Designing a nanobody against an AMP-activated protein kinase glycogen-binding domain-containing protein

Target sequence: MDKTNKQKNKRRKITFTLEDIEAKEVHLVGNFNDWNVGAHPMKNVGNGKWRKQLALPTGKYEYKFMVDGYWMVDPANEQTCPNCFGTYNSIVSLIV

Starting nanobody, numbered sequentially along the chain: QVQLVESGGGLVQVGGSLRLSCVVSGSVSRLSQMGWYRQAPGKRREMVADINDDDKTLYAGSVKGRFTISRDNAKKTSYLQMNNVKPEDTGVYYCRLVLTRTYWGQGTQVTVSS

Predicted starting complex, target first:
């Protein structure tokens, strides 16, 4: 087994946070869950703050938040990339 | 180069109204998600209002019913109508535009006084 490939497949913990949002539901949606809206509901931790922690391999990940039917990029993340709908996704890179 | 310039800030009495403008200049073919954020001294920058590509809007609970975000795509301008302002609305207001990167304006000061 290649030790370099083993290290790249190690999962890294990443926390996604959305602040200042009063909502019934907030979902983390991205290529890590095949853009499945229902796969990663975020936890309401009070005072308009929502959180979700994932363990992901190294790589580049695109995502958005879905807030009671409202799609938005991550306001705490200035990195974006275009998508096929003529809008933008947030992007995060997990590297060694 | 893309630039965002906020204007319309200033002094406003409690219960009064103020309209902020954010003009986008530069080589921009299409506006995307835009937002208004504010920062009071000693506090983090917080979301106030957001408008997405479908012209749907989202507001912070503290401003819902008092503030209205809108966008004029032809003028490449976003507006924040602030009504019934409160002392806690005091701060620097920043415009945000989402494109291939996030762009921020320099901010405009809003001060609510009695």
């Amino acid at each position: 087994m290649d030790k370099t490939n083993k290290q790249k497949n190690k999962r890294r913990k990443i926390t996604f946070t959305l602040e200042d949002i009063e909502a019934k539901e907030v979902h983390l949606v991205g290529n890590f869950n095949d853009w499945n809206v229902g796969a990663h509901p975020m936890k309401n931790v009070g005072n308009g703050k929502w959180r979700k922690q994932l363990a992901l391999p190294t790589g580049k990940y695109e995502y958005k938040f879905m807030v009671d039917g409202y799609w938005m990029v991550d306001p705490a993340n200035e990195q974006t990339c275009p998508n096929c709908f003529g809008t933008y996704n947030s992007i995060v890179s997990l590297i060694v | 180069q893309v630039q965002l310039v906020e204007s319309g800030g200033g002094l406003v009495q409690v219960g009064g109204s103020l309209r902020l403008s954010c003009v986008v200049s530069g080589s921009v073919s299409r506006l995307s998600q835009m937002g208004w954020y504010r920062q009071a001294p000693g506090k983090r920058r917080e979301m106030v209002a957001d408008i997405n590509d479908d012209d749907k809007t989202l507001y912070a609970g503290s401003v819902k019913g008092r503030f209205t975000i809108s966008r004029d795509n032809a003028k490449k301008t976003s507006y924040l109508q602030m009504n019934n302002v409160k002392p806690e609305d005091t701060g620097v207001y920043y415009c945000r535009l989402v494109l291939t990167r996030t762009y921020w304006g320099q901010g405009t000061q809003v001060t609510v006084s009695s």

Every structure and binding outcome here, however plausible, is computed rather than measured.

1. Is the binder's Leu58Ile variant likely to gain or lose affinity for the target? Result: Likely to gain affinity, and it becomes the incumbent, the design on which further mutations are made. In CDR2, Ile58 keeps leucine's contacts with target Ile21, Val67 and Tyr70 and adds Met72, suggesting that its branching fits this hydrophobic patch better. Binder Gly61 and Ser62 gain hydrogen bonds to target Asp20, while binder Arg44 loses its salt bridges.

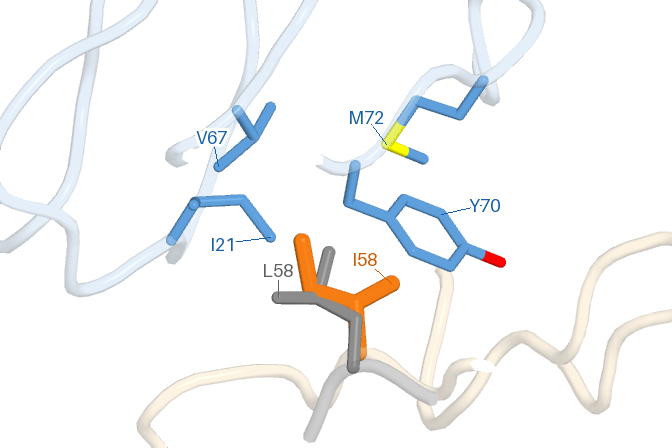
Leu58Ile beside target Ile21, Val67, Tyr70 and Met72, with the old side chain gray, the new one orange and target residues blue. Throughout, dashed lines are the polar contacts of just the one model drawn; the discussion ignores those that don't recur across predictions.

2. Is Ile51Val/Ile58Arg/Tyr59Phe predicted to improve on the incumbent? Result: No, it is predicted to be a large step backward. These CDR2 mutations leave no reliable model of the complex. Placing charged Arg58 against the target's hydrophobic patch is a plausible cause, but its effect is not isolated.

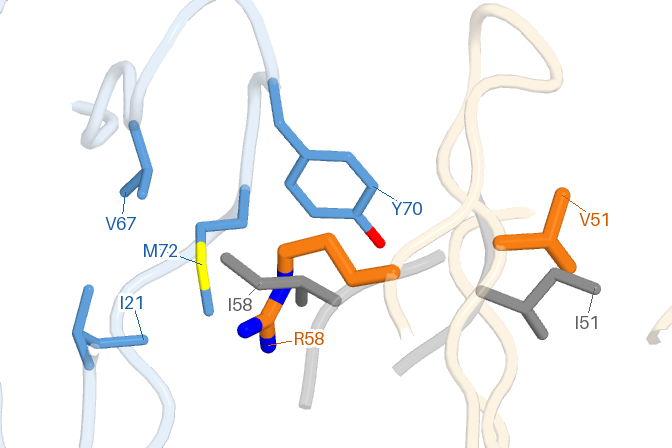
Ile58Arg and Ile51Val with target Ile21, Val67, Tyr70 and Met72.

3. What is the predicted effect of Gln33Glu on complex formation? Result: Complex formation is predicted to be strongly favoured, and this variant becomes the incumbent. In CDR1, both side chains rest against target Met72 and Val73 and hydrogen-bond to the Val73 backbone, so these contacts do not explain the gain. The new negative charge may complement nearby target Lys64. Binder Arg44 also recovers a salt bridge to target Glu19.

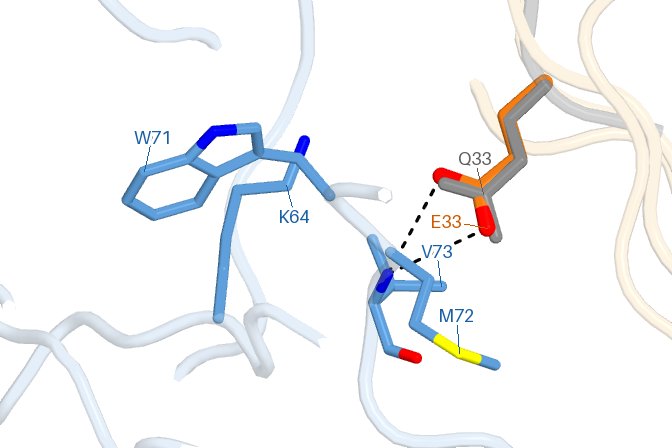
Gln33Glu with target Lys64, Trp71, Met72 and Val73.

4. Does the Asn52Lys variant still hold onto the target as well as before? Result: No, it is predicted to hold on far less well. Asn52 in CDR2 lies against target Tyr70 and hydrogen-bonds to it through the binder backbone. With lysine, the binder cannot be placed with confidence, perhaps because a long, positive side chain does not fit here.

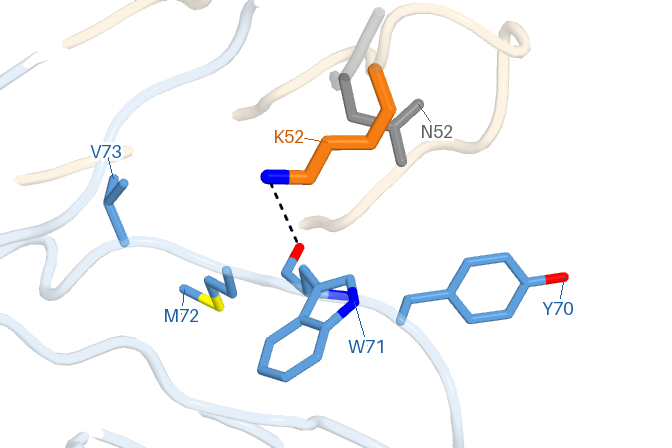
Asn52Lys with target Tyr70, Trp71, Met72 and Val73.

5. Does Glu33Asp retain, exceed or fall short of the incumbent's binding? Result: Its predicted binding falls far short. Asp33 loses the contacts with target Met72 and Val73, and binder Ile51 loses its backbone hydrogen bond to target Tyr70. Aspartate keeps the charge but is one carbon shorter, so reach appears to matter.

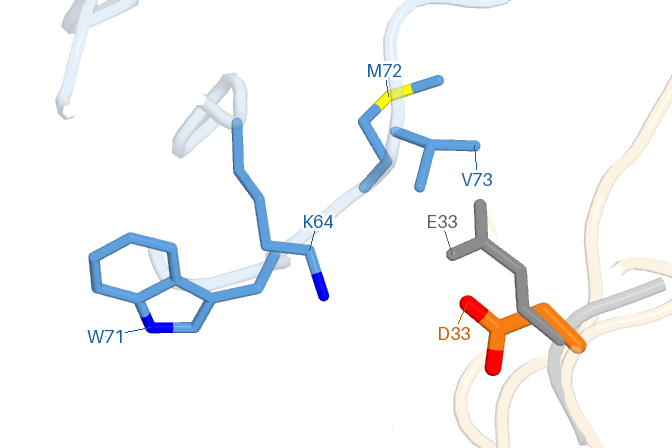
Glu33Asp with target Lys64, Trp71, Met72 and Val73.

6. Is Leu99Trp likely to gain or lose affinity? Result: Likely to lose affinity. This CDR3 position still touches target Tyr88, but its backbone hydrogen bond to target Thr80 disappears. The bulky indole may push the loop away from that strand.

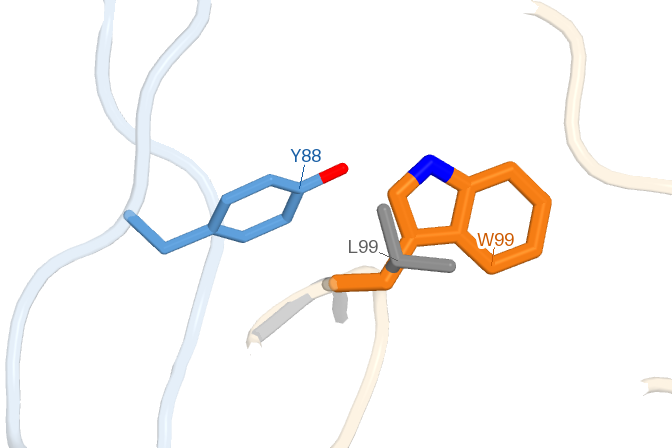
Leu99Trp beside target Tyr88.

7. Is Ile51Trp predicted to be an improvement on the incumbent? Result: No, a large step backward is predicted. The backbone hydrogen bond from position 51 to target Tyr70 survives, but binder Met47 loses contact with target Met72 and Pro75. Since Ile51 engages the target through its backbone, the larger ring may act indirectly by disturbing the nanobody's own packing.

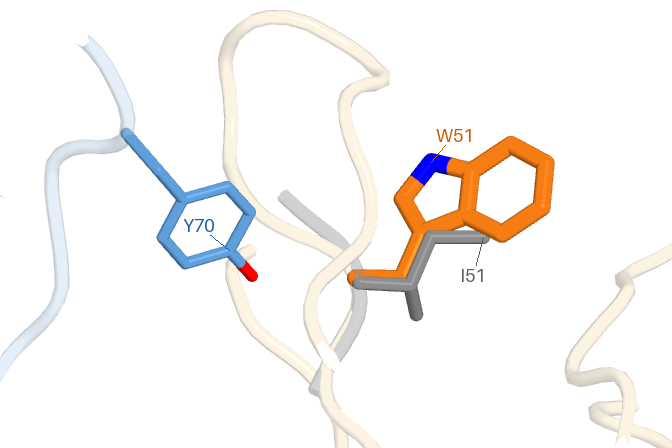
Ile51Trp beside target Tyr70.

8. How is Ile51Leu/Ile58Met/Thr100Leu expected to affect complex formation? Result: Complex formation is predicted to be strongly disfavoured. Leu51 keeps its backbone bond to target Tyr70, and Leu100 in CDR3 adds one to target Thr80. However, Met58 lacks isoleucine's contact with target Met72, and binder Gly61 and Ser62 lose backbone bonds to target Asp20. Hydrophobic replacements apparently need the right shape too, though no single mutation can be blamed.

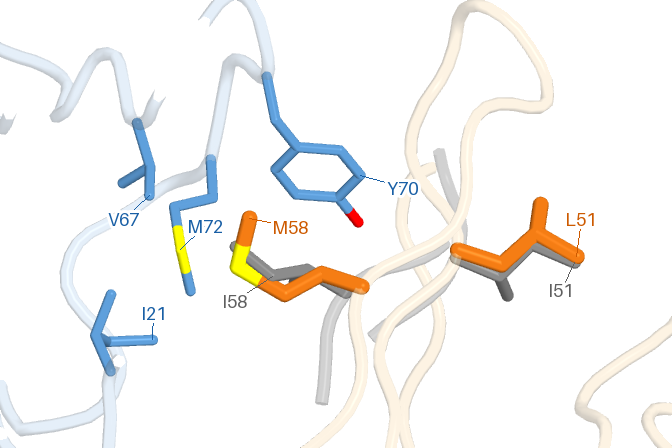
Ile58Met and Ile51Leu with target Ile21, Val67, Tyr70 and Met72.

9. Does Lys56Phe/Leu99Thr/Arg101Thr hold onto the target as well as the incumbent? Result: Yes, about as well in the prediction, and the incumbent stays. Phe56 in CDR2 meets target Tyr70 as lysine does. In CDR3, Thr99 preserves the backbone bond to target Thr80 and the contact with target Tyr88, while position 101 still only grazes Thr80.

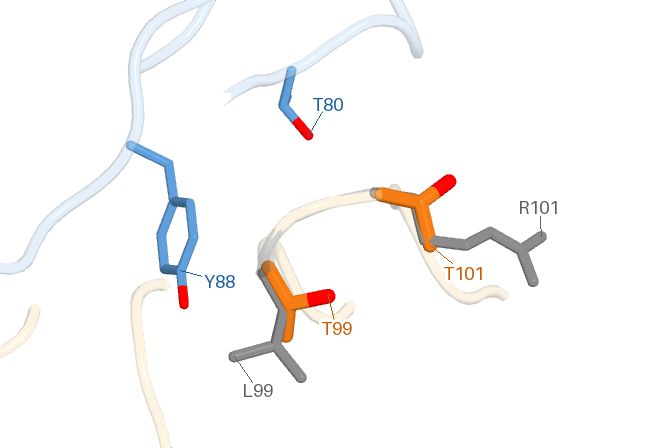
Leu99Thr and Arg101Thr with target Thr80 and Tyr88.

10. Is Arg101Thr alone likely to gain or lose affinity? Result: Likely to lose a great deal. Thr101 gains a backbone hydrogen bond to target Thr80, but packing is lost between binder Glu33 and target Val73, and between binder Met47 and target Met72 and Pro75. The same mutation is tolerated in variant 9, which suggests that its companions there compensate for it.

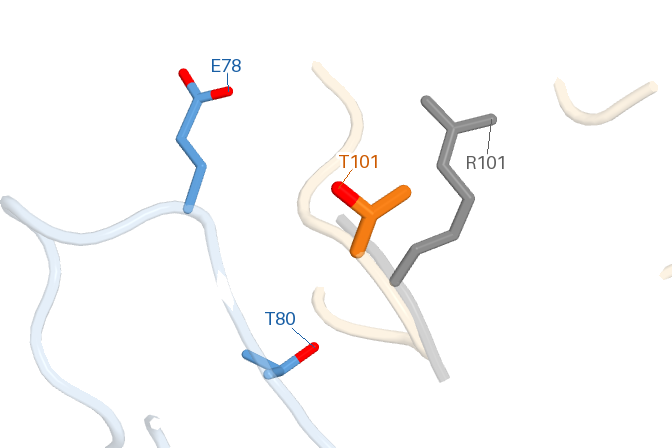
Arg101Thr with target Glu78 and Thr80.

11. Is Ile58Asn predicted to improve on the incumbent? Result: No, it is a large predicted setback. Asn58 keeps target Tyr70 but gives up Ile21, Val67 and Met72, and binder Glu33, Tyr37 and Met47 also lose packing. A polar amide is probably a poor partner for this nonpolar surface.

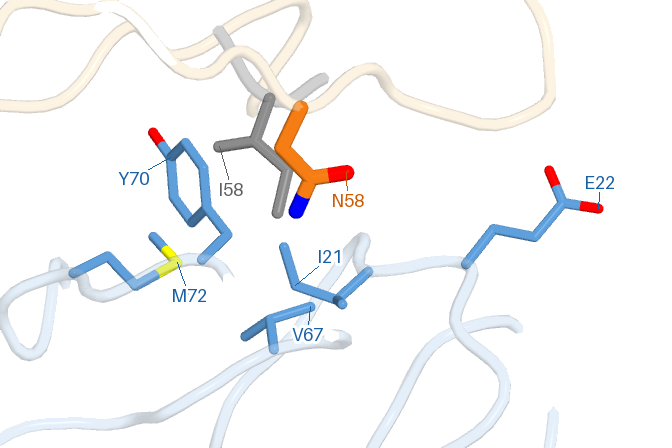
Ile58Asn with target Ile21, Glu22, Val67, Tyr70 and Met72.

12. What is the predicted effect of Ile58Ala on complex formation? Result: Complex formation is predicted to be strongly disfavoured. Like asparagine, alanine reaches only target Tyr70. Being nonpolar therefore seems insufficient: position 58 also needs enough bulk to span the patch.

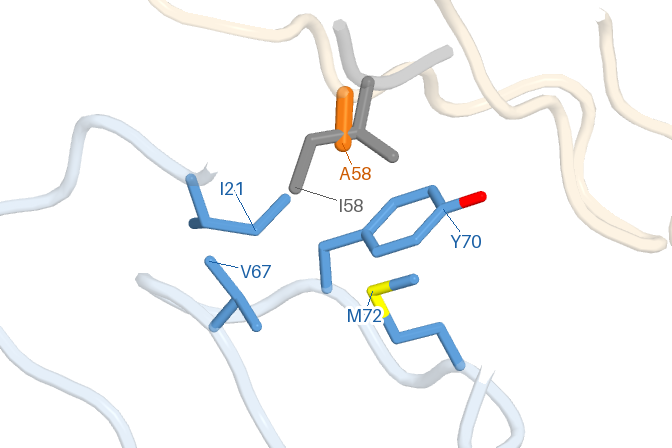
Ile58Ala with target Ile21, Val67, Tyr70 and Met72.

13. Does the Asn52Arg variant still hold on as well as before? Result: No, its predicted hold is far weaker. Where asparagine sits against target Tyr70, arginine yields no dependable bound arrangement. Together with the lysine variant, this suggests that position 52 rejects length, positive charge or both.

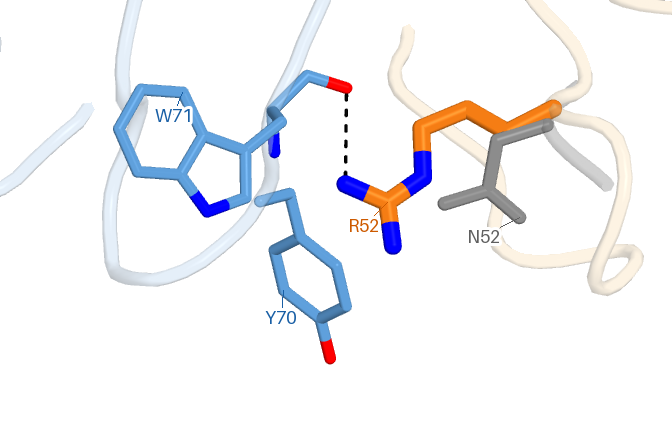
Asn52Arg with target Tyr70 and Trp71.

14. Does Asp50Val/Leu99Met/Thr100Glu retain, exceed or fall short of the incumbent's binding? Result: It is predicted to exceed it, and all three mutations are carried forward. In CDR2, Val50 trades aspartate's hydrogen bonds to target Tyr70 for nonpolar contact with target Met72. Met99 keeps leucine's contacts, while Glu100 gives up threonine's packing against target Pro82 and Tyr88. Binder Asp53 gains a salt bridge to target Lys64, binder Asn52 shifts its hydrogen bonding from target Tyr70 to the Trp71 backbone, and binder Arg101 gains a backbone bond to target Thr80. The benefit may come from this wider rearrangement and cannot be assigned to one mutation.

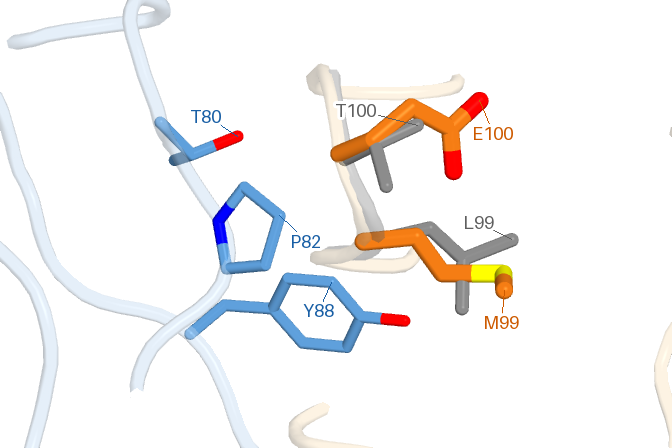
Leu99Met and Thr100Glu with target Thr80, Pro82 and Tyr88.

15. Is Glu33Asn/Tyr59Phe/Thr102Ile likely to gain or lose affinity? Result: Likely to lose much of it. No trustworthy complex emerges. In the incumbent, Tyr59 in CDR2 only brushes the target, whereas Thr102 in CDR3 bonds to the backbone of target Glu78. Shortening Glu33 is a reasonable suspect given the aspartate variant, but losing the Thr102 hydroxyl could also contribute.

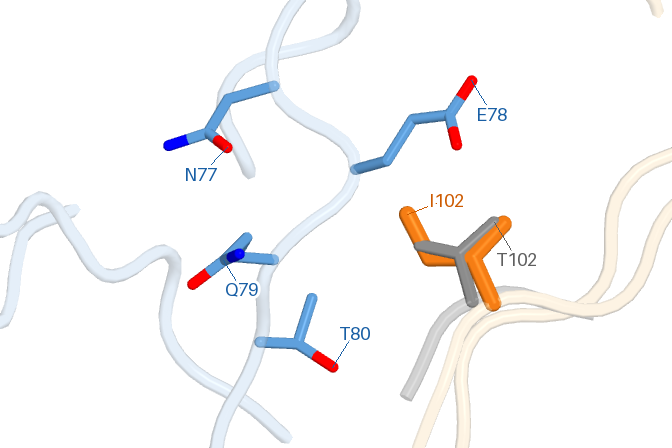
Thr102Ile with target Asn77, Glu78, Gln79 and Thr80.

16. Is Tyr59Ile/Arg101Lys/Thr102Ser predicted to be an improvement? Result: No, it is predicted to be roughly equal and is not kept. Lys101 preserves the backbone bond to target Thr80, and Ser102, which retains a hydroxyl, still bonds to target Glu78. Ile59 makes no lasting contact, but tyrosine has little to lose there.

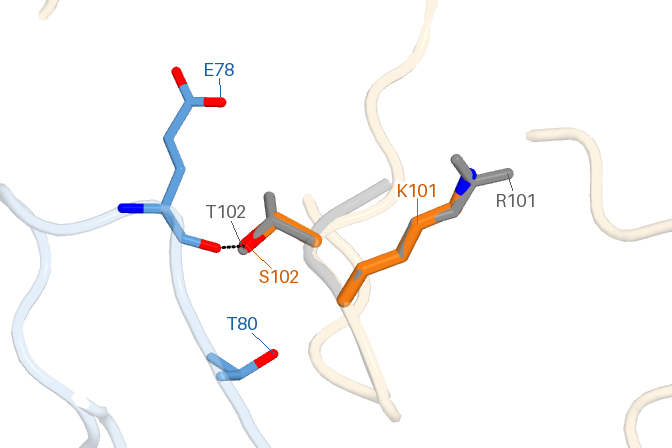
Thr102Ser and Arg101Lys with target Glu78 and Thr80.

17. How is Arg96Tyr expected to affect complex formation? Result: Complex formation is predicted to be strongly disfavoured. Arg96 in CDR3 hydrogen-bonds to the backbone of target Asp74 and Asn77, whereas tyrosine merely skims target Pro75. A rigid phenol probably cannot replace the flexible reach and multiple hydrogen-bond donors that arginine offers this loop.

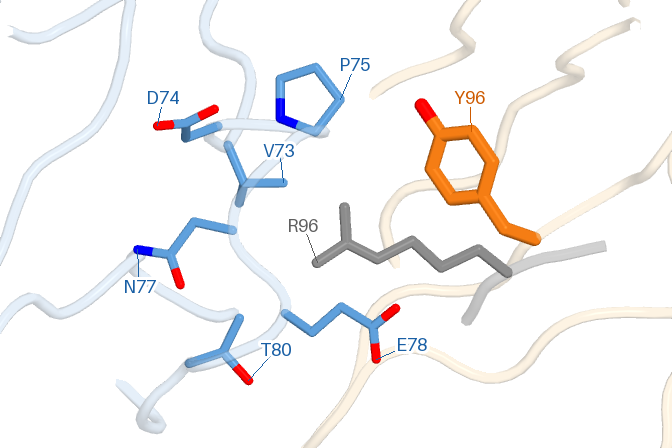
Arg96Tyr with target Asp74, Pro75, Asn77 and their neighbours.

18. Does the Lys56Asn variant still hold onto the target as well as before? Result: Yes, it is predicted to hold about as well, leaving the incumbent in place. Asparagine maintains the contact with target Tyr70, so a positive charge at position 56 appears dispensable.

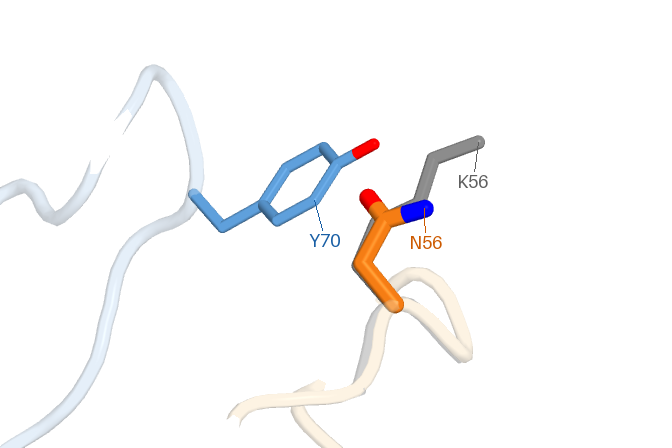
Lys56Asn beside target Tyr70.

19. Does Ile58Leu/Met99Gly/Glu100Trp retain, exceed or fall short of the incumbent's binding? Result: Its predicted binding falls far short. Leu58 still covers the hydrophobic patch and Trp100 makes little contact, but Gly99 has no side chain to lay against target Tyr88. Binder Glu33 and Val50 also lose their packing against target Met72. A more flexible CDR3 and the reversal at position 58 may both contribute.

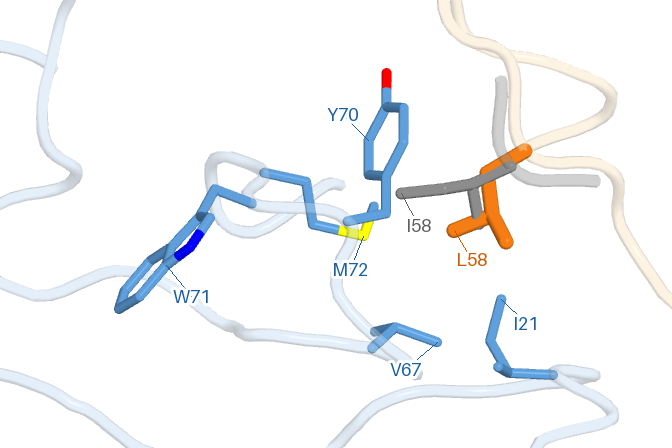
Ile58Leu with target Ile21, Val67, Tyr70, Trp71 and Met72.

The best design overall is variant 14, which carries Gln33Glu/Asp50Val/Leu58Ile/Leu99Met/Thr100Glu. It is predicted to bind far better than the starting nanobody, with a confidently modelled interface.

Final sequence: QVQLVESGGGLVQVGGSLRLSCVVSGSVSRLSEMGWYRQAPGKRREMVAVINDDDKTIYAGSVKGRFTISRDNAKKTSYLQMNNVKPEDTGVYYCRLVMERTYWGQGTQVTVSS

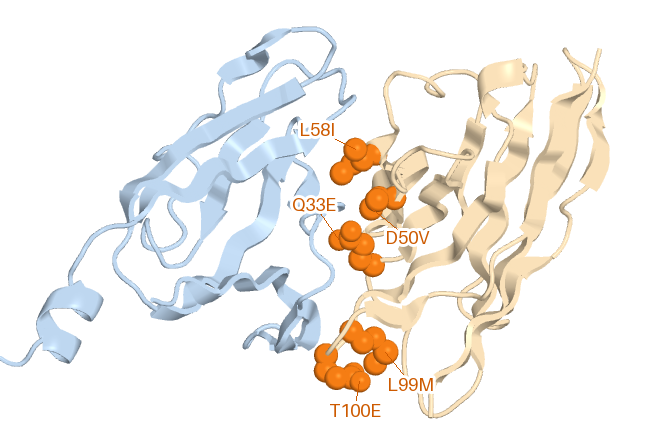
The final complex, with the target pale blue, the binder pale orange and side chains that differ from the start as orange spheres.

What does this target want from a binder? The predictions favour closely fitted nonpolar contact around target Val67, Tyr70 and Met72. Isoleucine is the preferred residue among those tried at binder position 58, and Val50 adds to this packing, although its benefit is seen only in combination. They also favour polar side chains of suitable length on the binder: Glu33 reaching the backbone of target Val73, compact Asn52 at the backbone of target Trp71, and Arg96 at the backbone of target Asp74 and Asn77. Binder Asp53 pairs with target Lys64, and framework residues Gly61 and Ser62 hold target Asp20, though these positions are not varied.

In CDR3, the predictions favour backbone bonds to target Thr80, a medium-sized residue at 99 against target Tyr88, and probably a small hydroxyl side chain at 102 beside target Glu78. Binder positions 56 and 59 appear permissive. The predictions argue against small or polar residues at 58, shortening at 33, long positive side chains at 52, tryptophan at 51 or 99, tyrosine at 96, and threonine introduced alone at 101.